# Mutating a minibinder against a Micromonospora GGDEF domain protein

## The starting design

The starting design was a 92-residue minibinder of three helices, rich in glutamate and lysine, that could not be placed on its target with any certainty. The target was a GGDEF domain-containing protein from Micromonospora, possibly represented here by a single domain. Every structure and effect described below was predicted, and none was measured.

Target sequence: MQRAGHRRAPTWWPAPGAPGWGALQATHDEITGLPNRRLLLTRLRAALAADVACGLVLLDLDGFKTVNDTFGHDTGNVLLAHVGRVLAGLDGSVEVAARLSGDEFALLVRGDRDETAAAARAAYRTIGATRIDLDSGTVTVTASVGYTHTHDPQASPRQLLAEADVAMYEAKRSRTGVHGHHPLAAPGRRSRDRH

Starting binder sequence: MKSAKEEFKEDLKELIKFFESLEQMLKELAKINPEKAEEVEEDFEELEELIETAEDLLENYDEDRNEELEDYIDEAFEKAFEIFEALKKNLK

The predicted pose of the binder on its target:
Amino acid sequence: MQRAGHRRAPTWWPAPGAPGWGALQATHDEITGLPNRRLLLTRLRAALAADVACGLVLLDLDGFKTVNDTFGHDTGNVLLAHVGRVLAGLDGSVEVAARLSGDEFALLVRGDRDETAAAARAAYRTIGATRIDLDSGTVTVTASVGYTHTHDPQASPRQLLAEADVAMYEAKRSRTGVHGHHPLAAPGRRSRDRH
Amino acid sequence: MKSAKEEFKEDLKELIKFFESLEQMLKELAKINPEKAEEVEEDFEELEELIETAEDLLENYDEDRNEELEDYIDEAFEKAFEIFEALKKNLK
């Protein structure tokens, strides 16, 4: 078991073409070494089926397209890999850190709503502390983070993803950094901003 | 925007590729430790049956059975991951 903060994927990663490489690609993101979307969903389904209280944190990187446009695709991948290491280093309550697609990441949190909110804020702060020095300049990044929490055995992964996505969108739209989904809130809006 | 049927097709393709990779790992484990390879064969049989059932449901697609198809695909992925962890443990 590796440890020690900002580590990449496990040290036993098979070489391309070796037995297990395909299975690793089926479960992990090659750029970041994090679990992929499928592995995250498998673990989330298992937690819901076991009636374990769990939280889901969803985030995207503000201005990631601009980083690619300004510094090139290779720099964008360096940034993604850095974010992956930061999220893999989050402690305790975070069971899974995953890259879902592009600049979207997720955390599966085993714990209560306060622990989920703490994980969301930790992800926001640690990503926001990013400084990657290049010959052409310094790359910095912020994230928009949404989270939800459930202990409802009838909840589905699709429902939780939708709830966290709405919260993430509210964080982005309102520029508040981190938003939590309220179970009674209408999808797609904050309580004070009804249509 | 992808339909539910299209999403299931993509999931099943991903699952089949995963299964094929697990079969490759099993072949390597059988060379090294046949007894450990035998311990996972029942799980492989179960996974194969789940995949076949999902394939049947998708071939005879009926949107009223979407929850059933999703359940089989989800269960198959869970079994595949269990197999992967077991194989990985024994191939280190």
């Amino acid at each position: 078991m590796q440890r020690a903060g900002h580590r990449r994927a496990p040290t036993w990663w098979p070489a391309p073409g070796a037995p297990g490489w395909g299975a690793l690609q089926a479960t992990h993101d090659e750029i970041t070494g994090l679990p992929n979307r499928r592995l995250l969903l498998t673990r989330l389904r298992a937690a819901l089926a076991a009636d374990v209280a769990c939280g889901l944190v969803l985030l995207d990187l503000d201005g990631f397209k601009t980083v690619n446009d300004t510094f090139g695709h290779d720099t964008g991948n360096v940034l993604l890999a850095h974010v992956g290491r930061v999220l893999a280093g989050l402690d305790g309550s975070v069971e899974v850190a995953a890259r879902l697609s592009g600049d979207e990441f997720a955390l599966l949190v085993r714990g209560d709503r306060d622990e989920t909110a703490a994980a969301a804020r930790a992800a926001y702060r640690t990503i926001g502390a990013t400084r990657i020095d290049l010959d052409s300049g310094t790359v910095t990044v912020t994230a928009s983070v949404g989270y939800t929490h459930t202990h409802d055995p009838q909840a589905s992964p699709r429902q939780l993803l939708a709830e966290a996505d709405v919260a993430m969108y509210e964080a982005k739209r309102s520029r508040t950094g981190v938003h939590g989904h309220h179970p009674l809130a209408a999808p797609g809006r904050r309580s004070r901003d009804r249509h | 925007m992808k339909s539910a049927k299209e999403e299931f097709k993509e999931d099943l393709k991903e699952l089949i590729k995963f299964f094929e990779s697990l079969e490759q790992m099993l072949k390597e484990l059988a060379k090294i430790n046949p007894e450990k390879a035998e311990e996972v064969e029942e799980d492989f049989e179960e996974l194969e049956e789940l995949i076949e059932t999902a394939e049947d449901l998708l071939e005879n697609y009926d949107e009223d059975r979407n929850e059933e198809l999703e359940d089989y695909i989800d269960e198959a992925f869970e079994k595949a991951f269990e197999i992967f962890e077991a194989l990985k443990k024994n191939l280190k």

A script chose the mutations, all of them in the binder. Each variant was built on and compared with the working design, meaning the best design up to that point.

## Binder helices 1 and 3

The first variant combined F77W and E78A, at adjacent helix 3 positions with no assignable target partners. It ranked worse. Enlarging the aromatic ring while removing the neighbouring charge left the binding mode undefined.

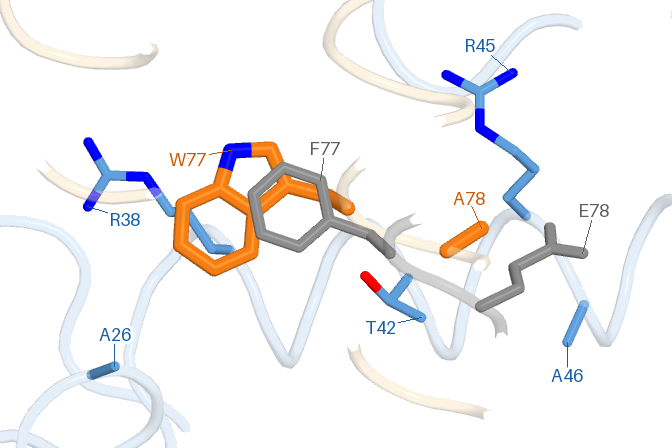
F77W and E78A near target R38, T42 and R45, with old side chains gray, new ones orange and target residues blue, as in all close-ups. Here and below, any dashes link polar atoms that lie close in one sampled model; some don't hold up in repeat predictions, and the text doesn't count them.

E78K reversed the charge of that same glutamate, with no other change. Computed binding went down. The binder still had no settled position, so no contact could explain the decline.

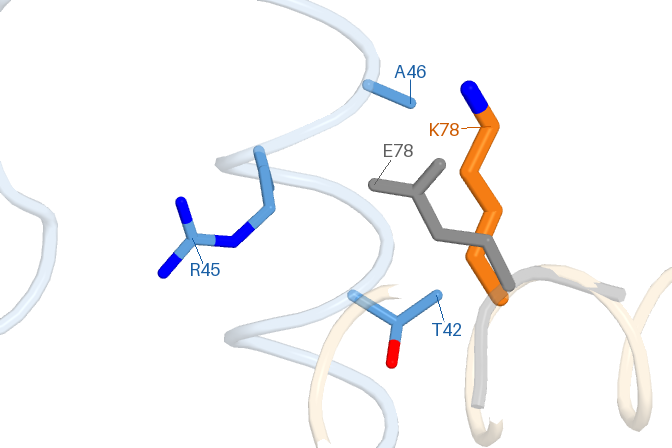
E78K with target T42, R45 and A46.

E14Q neutralized an acid in helix 1, while F84I replaced a ring in helix 3 with a branched aliphatic group. Neither original residue had a known partner. Predicted affinity decreased, and the placement remained uncertain.

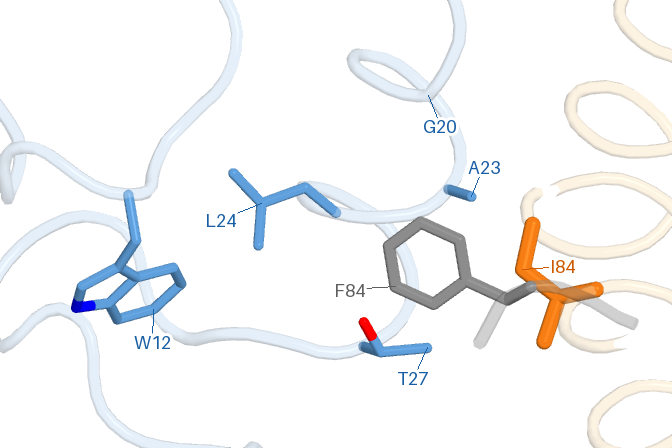
F84I with target W12, A23, L24 and T27.

The next variant paired L22Y in helix 1 with D74E in helix 3, again at positions of unknown contact. The pair was predicted to be harmful. The added aromatic ring and longer acid brought no reliable interface.

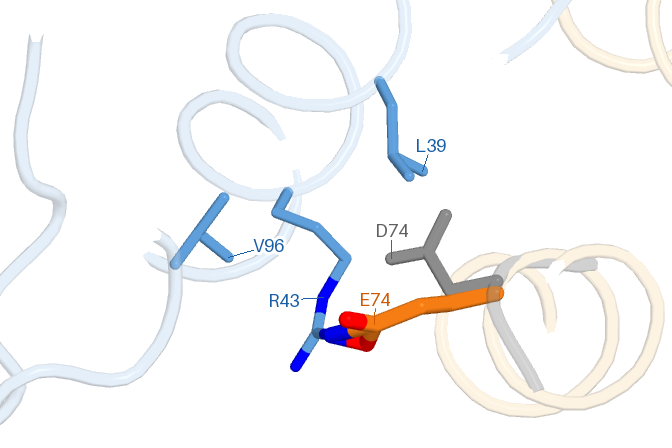
D74E with target L39, R43 and V96, the old binder laid onto the new pose.

D74Q and F84T put neutral polar groups in place of an acid and an aromatic residue, both without established partners. Predicted affinity fell. The way the two proteins met was still unresolved.

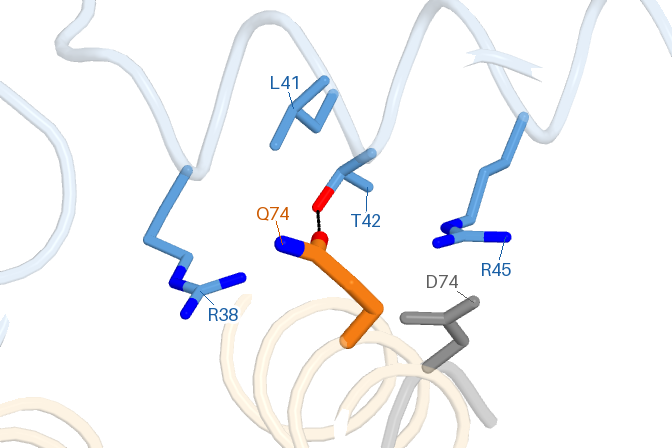
D74Q with target R38, L41, T42 and R45.

E14D shortened one unassigned glutamate, and E78P turned another into proline. This variant ranked worse and did not dock convincingly. Proline may have disturbed helix 3, although its effect was not tested separately.

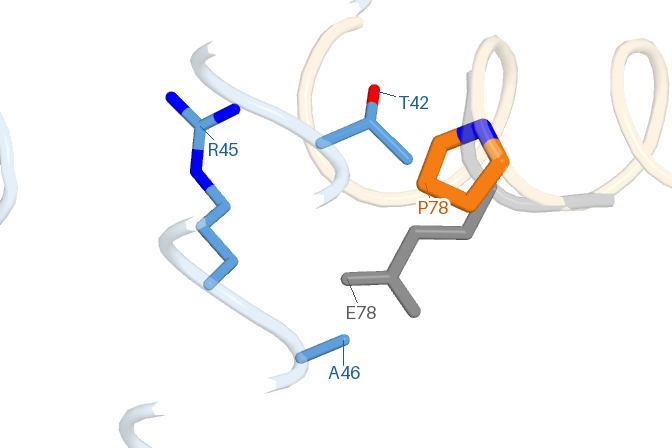
E78P with target T42, R45 and A46.

F77Q and K88F removed a ring from the middle of helix 3 and added one near its end, where contacts were equally unknown. Computed binding went down, and no dependable arrangement emerged to show why.

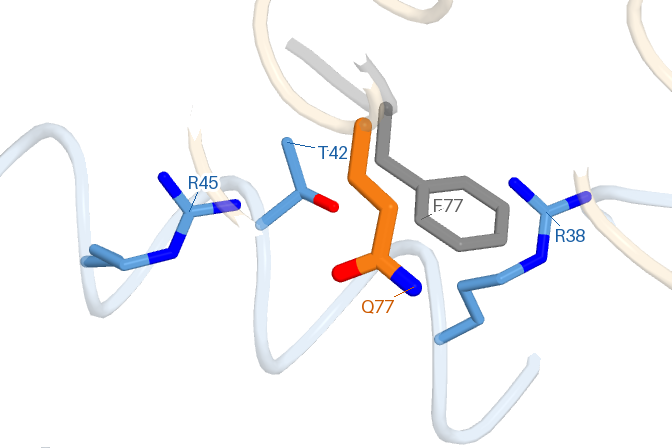
F77Q with target R38, T42 and R45.

F77W was then tried alone, on a phenylalanine still without a defined partner. It was predicted to be harmful, and the binder remained unplaced. The earlier decline with F77W and E78A therefore need not have come from the alanine.

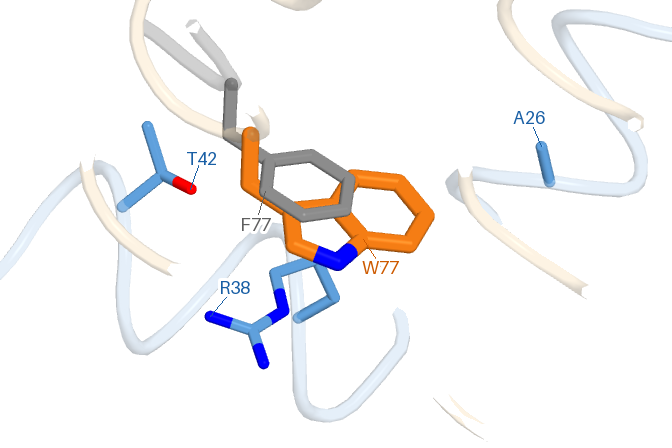
F77W with target A26, R38 and T42.

F81I and E82D made two neighbouring helix 3 side chains smaller, neither having had an identifiable contact. Predicted affinity rose sharply, and this variant became the working design. The binder now took a well-defined position, with its I81 against the target's L39 and T42 and its D82 in a salt bridge with the target's R43. Isoleucine may have fitted this helical surface more closely than phenylalanine, and the shorter acid may have met the arginine at a better distance. Neither mutation was isolated, so the gain belonged to the pair.

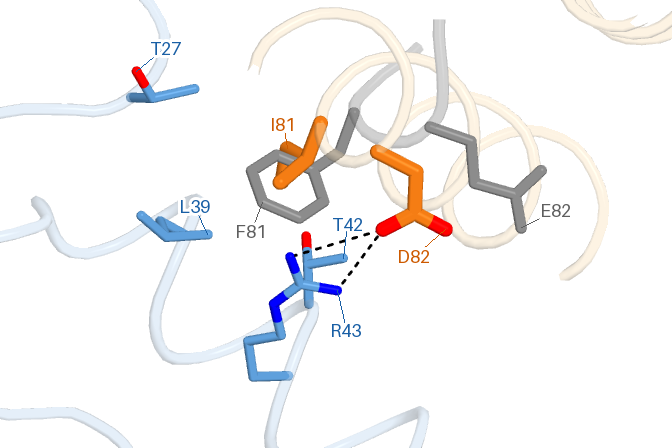
F81I and E82D with target T27, L39, T42 and R43.

E10Q and E78A each removed a negative charge. Binder E10, in helix 1, had no persistent partner, whereas E78 lay against the target's T42 and formed a salt bridge with its R45. The variant ranked better, and both mutations were carried forward. Q10 remained free of lasting contacts, and A78 only grazed the target's T42. The lost salt bridge was evidently dispensable. A small, helix-favouring alanine may have let the helices approach more comfortably, but Q10 could also have contributed.

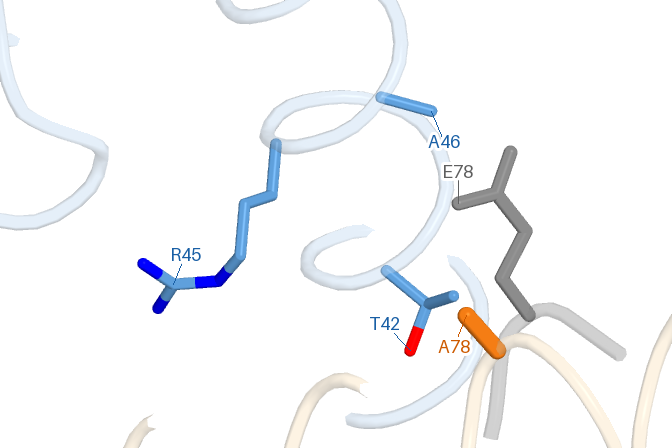
E78A with target T42, R45 and A46.

## The C-terminal end of helix 3

F84M and K88R altered a phenylalanine that rested on the target's A23 and L24 and a lysine that lay against its W12. Predicted affinity decreased steeply. M84 kept the target's A23 but exchanged L24 for T27, while R88 touched both W12 and L24. Binder E85 also gained a salt bridge with the target's R43. A flexible methionine may have filled this nonpolar patch less well than a rigid ring, though the arginine could share the blame.

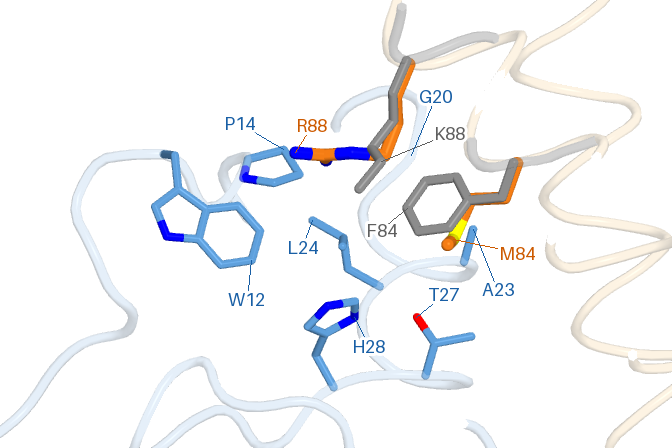
F84M and K88R with target W12, A23, L24 and T27.

F84W alone enlarged the ring that sat on the target's A23 and L24. Computed binding went down, and F84 was retained. The tryptophan kept both partners and extended to the target's T27 and H28. Elsewhere, binder D74 and E85 gained salt bridges with the target's R38 and R43, respectively, while binder E14 lost its bridge with R38. These distant changes suggested that the larger ring had shifted the binder, broadening the contact without improving the fit.

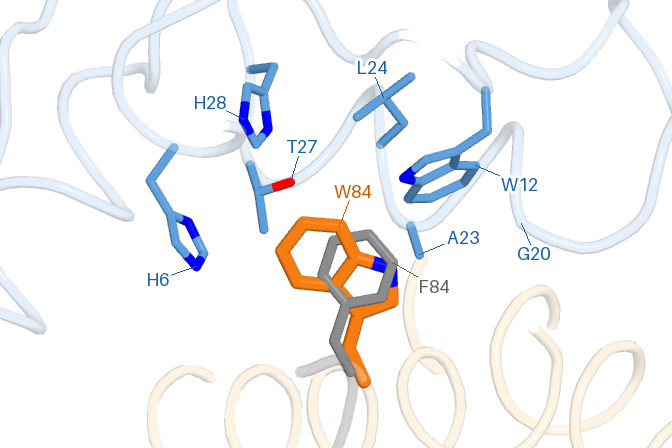
F84W with target A23, L24, T27 and H28.

## The face opposite the target's R38 and R45

D74F replaced a helix 3 aspartate that both lay against the target's R45 and formed a salt bridge with it. Predicted affinity increased, making this the new working design. F74 spread across the target's T42, R45 and A46, and binder D71 took over the salt bridge with R45. The likely benefit was that the ring covered the nonpolar parts of these residues, including the arginine's aliphatic stem, while a nearby acid still paired with the charge.

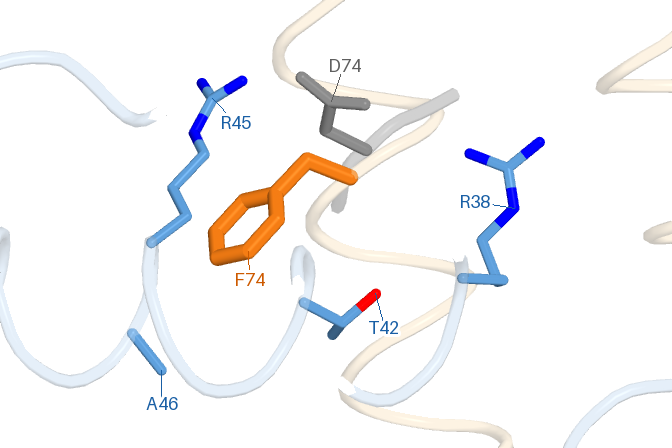
D74F with target R38, T42, R45 and A46.

E14P and F77Y both changed partners of the target's R38, which formed a salt bridge with binder E14 and lay against binder F77. The variant ranked far worse. Y77 stayed against the arginine, but P14 lost the bridge and made only glancing contact with the target's A26. Removing the charge and putting proline into helix 1 offered a plausible explanation, although a cost from the tyrosine hydroxyl could not be excluded.

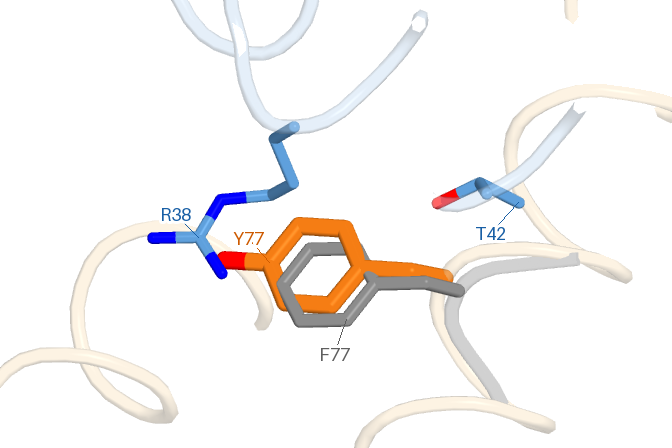
F77Y with target R38 and T42.

F18R and F77N made two aromatic positions polar. Binder F18, in helix 1, had covered the target's A23, A26 and T27, and F77 had leaned on its R38. Predicted affinity fell a long way. The binder no longer held a definite position, probably because it had lost nonpolar contact on both helices at once. The new arginine also brought positive charge toward an arginine-rich site.

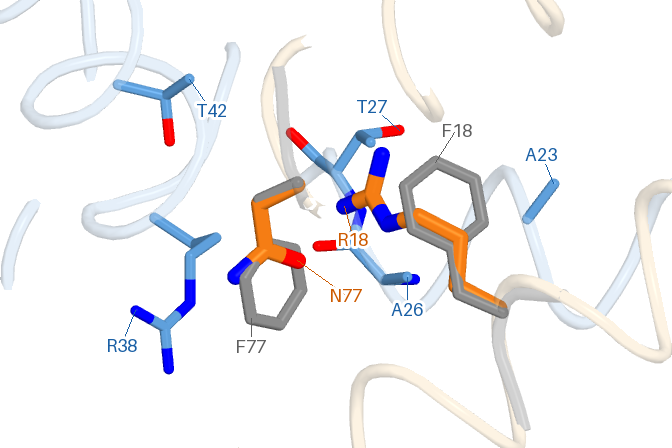
F18R and F77N with target A23, A26, T27 and R38, the variant laid onto the earlier design's pose.

F74E and D82P replaced the ring spanning the target's T42, R45 and A46 and the acid paired with its R43. Together they were predicted to be very harmful. E74 touched R45 and formed a salt bridge with it, but the contacts with T42 and A46 disappeared, as did binder D71's bridge. P82 had no lasting partner and may have distorted helix 3. The result agreed with the earlier preference for a ring over an acid at position 74, without separating the two mutations.

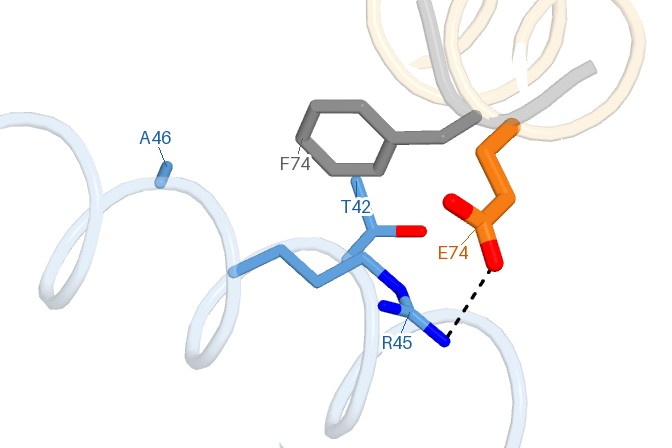
F74E with target T42, R45 and A46.

## Helix 2 and the interface rim

I51V trimmed a helix 2 residue that had no regular contact with the target. It was predicted to be harmless, ranking about the same, and was not carried forward. V51 likewise stayed clear of the target. Binder Q24 lost its contact with the target's P19, which suggested that this peripheral contact mattered little.

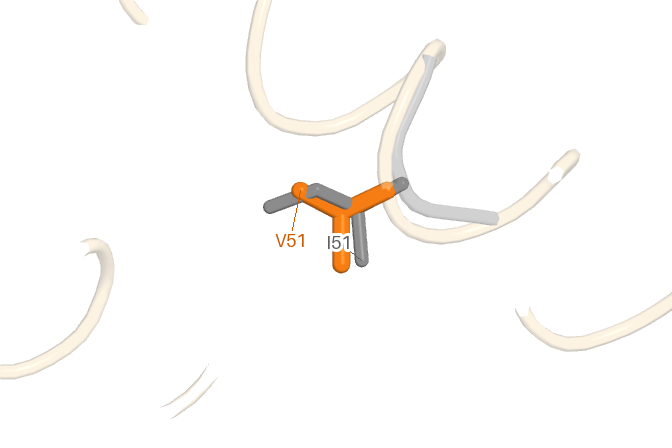
I51V, with no target residue close enough to be drawn.

D11N neutralized a helix 1 acid that formed a salt bridge with the target's R38, and E70K reversed the charge of a helix 3 residue that just brushed its R45. Computed binding dropped steeply. The binder's placement became uncertain again. Losing an arginine partner while adding a lysine near another arginine probably spoiled the charge match, though the share of each mutation was unknown.

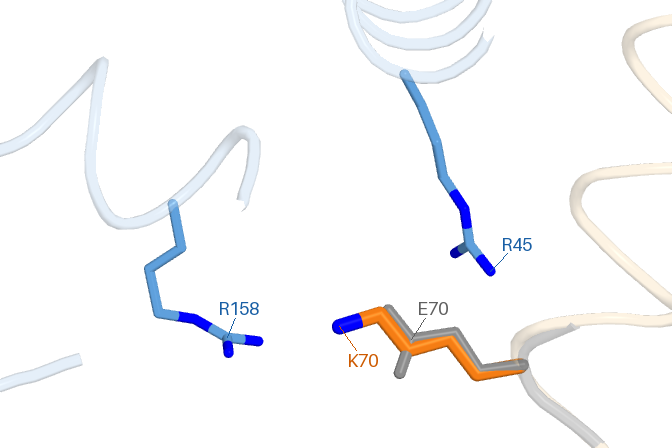
E70K with target R45 and R158, the variant laid onto the earlier design's pose.

## The resulting interface

The best design overall was the one reached with D74F, carrying E10Q, D74F, E78A, F81I and E82D. It ranked far better than the start and had a confidently predicted interface.

Final binder sequence: MKSAKEEFKQDLKELIKFFESLEQMLKELAKINPEKAEEVEEDFEELEELIETAEDLLENYDEDRNEELEDYIFEAFAKAIDIFEALKKNLK

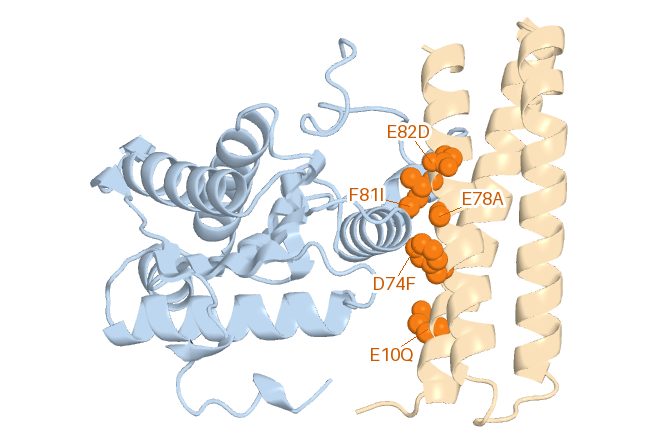
The whole final complex, with the target pale blue, the binder pale orange and side chains that differ from the start shown as orange spheres.

The predictions favored a binder that laid nonpolar side chains over the target's helical residues A23 to T27 and R38 to A46. On binder helix 3, this meant phenylalanine at 74 over the target's T42, R45 and A46, phenylalanine at 77 against R38, isoleucine at 81 on L39 and T42, and phenylalanine at 84 on A23 and L24. A small alanine was accommodated at 78. From helix 1, binder F18 covered the target's A23, A26 and T27. The preferences at 74 and 84 were best supported, because single mutations tested them within a defined interface.

Around this core, the predictions favored acids facing the target's arginines: binder D11 and E14 for R38, D71 for R45, and D82 for R43. At the edges, binder S21 hydrogen-bonded to the backbone of the target's G22 and A23, binder Q24 and M25 met the loop at P19 and G20, and binder K88 lay against W13 in the final model, rather than the W12 seen earlier. These edge contacts were largely untested.

The predictions argued against tryptophan at 84 and, judging only from the unplaced starting design, at 77. Mostly on the evidence of paired mutations, they also disfavored polar replacements for the interface rings, proline within the contacting helices, and added positive charge near the target's arginines. Extra contacts or salt bridges did not by themselves raise predicted affinity. What this target appeared to reward was closely fitting nonpolar side chains with acids beside them.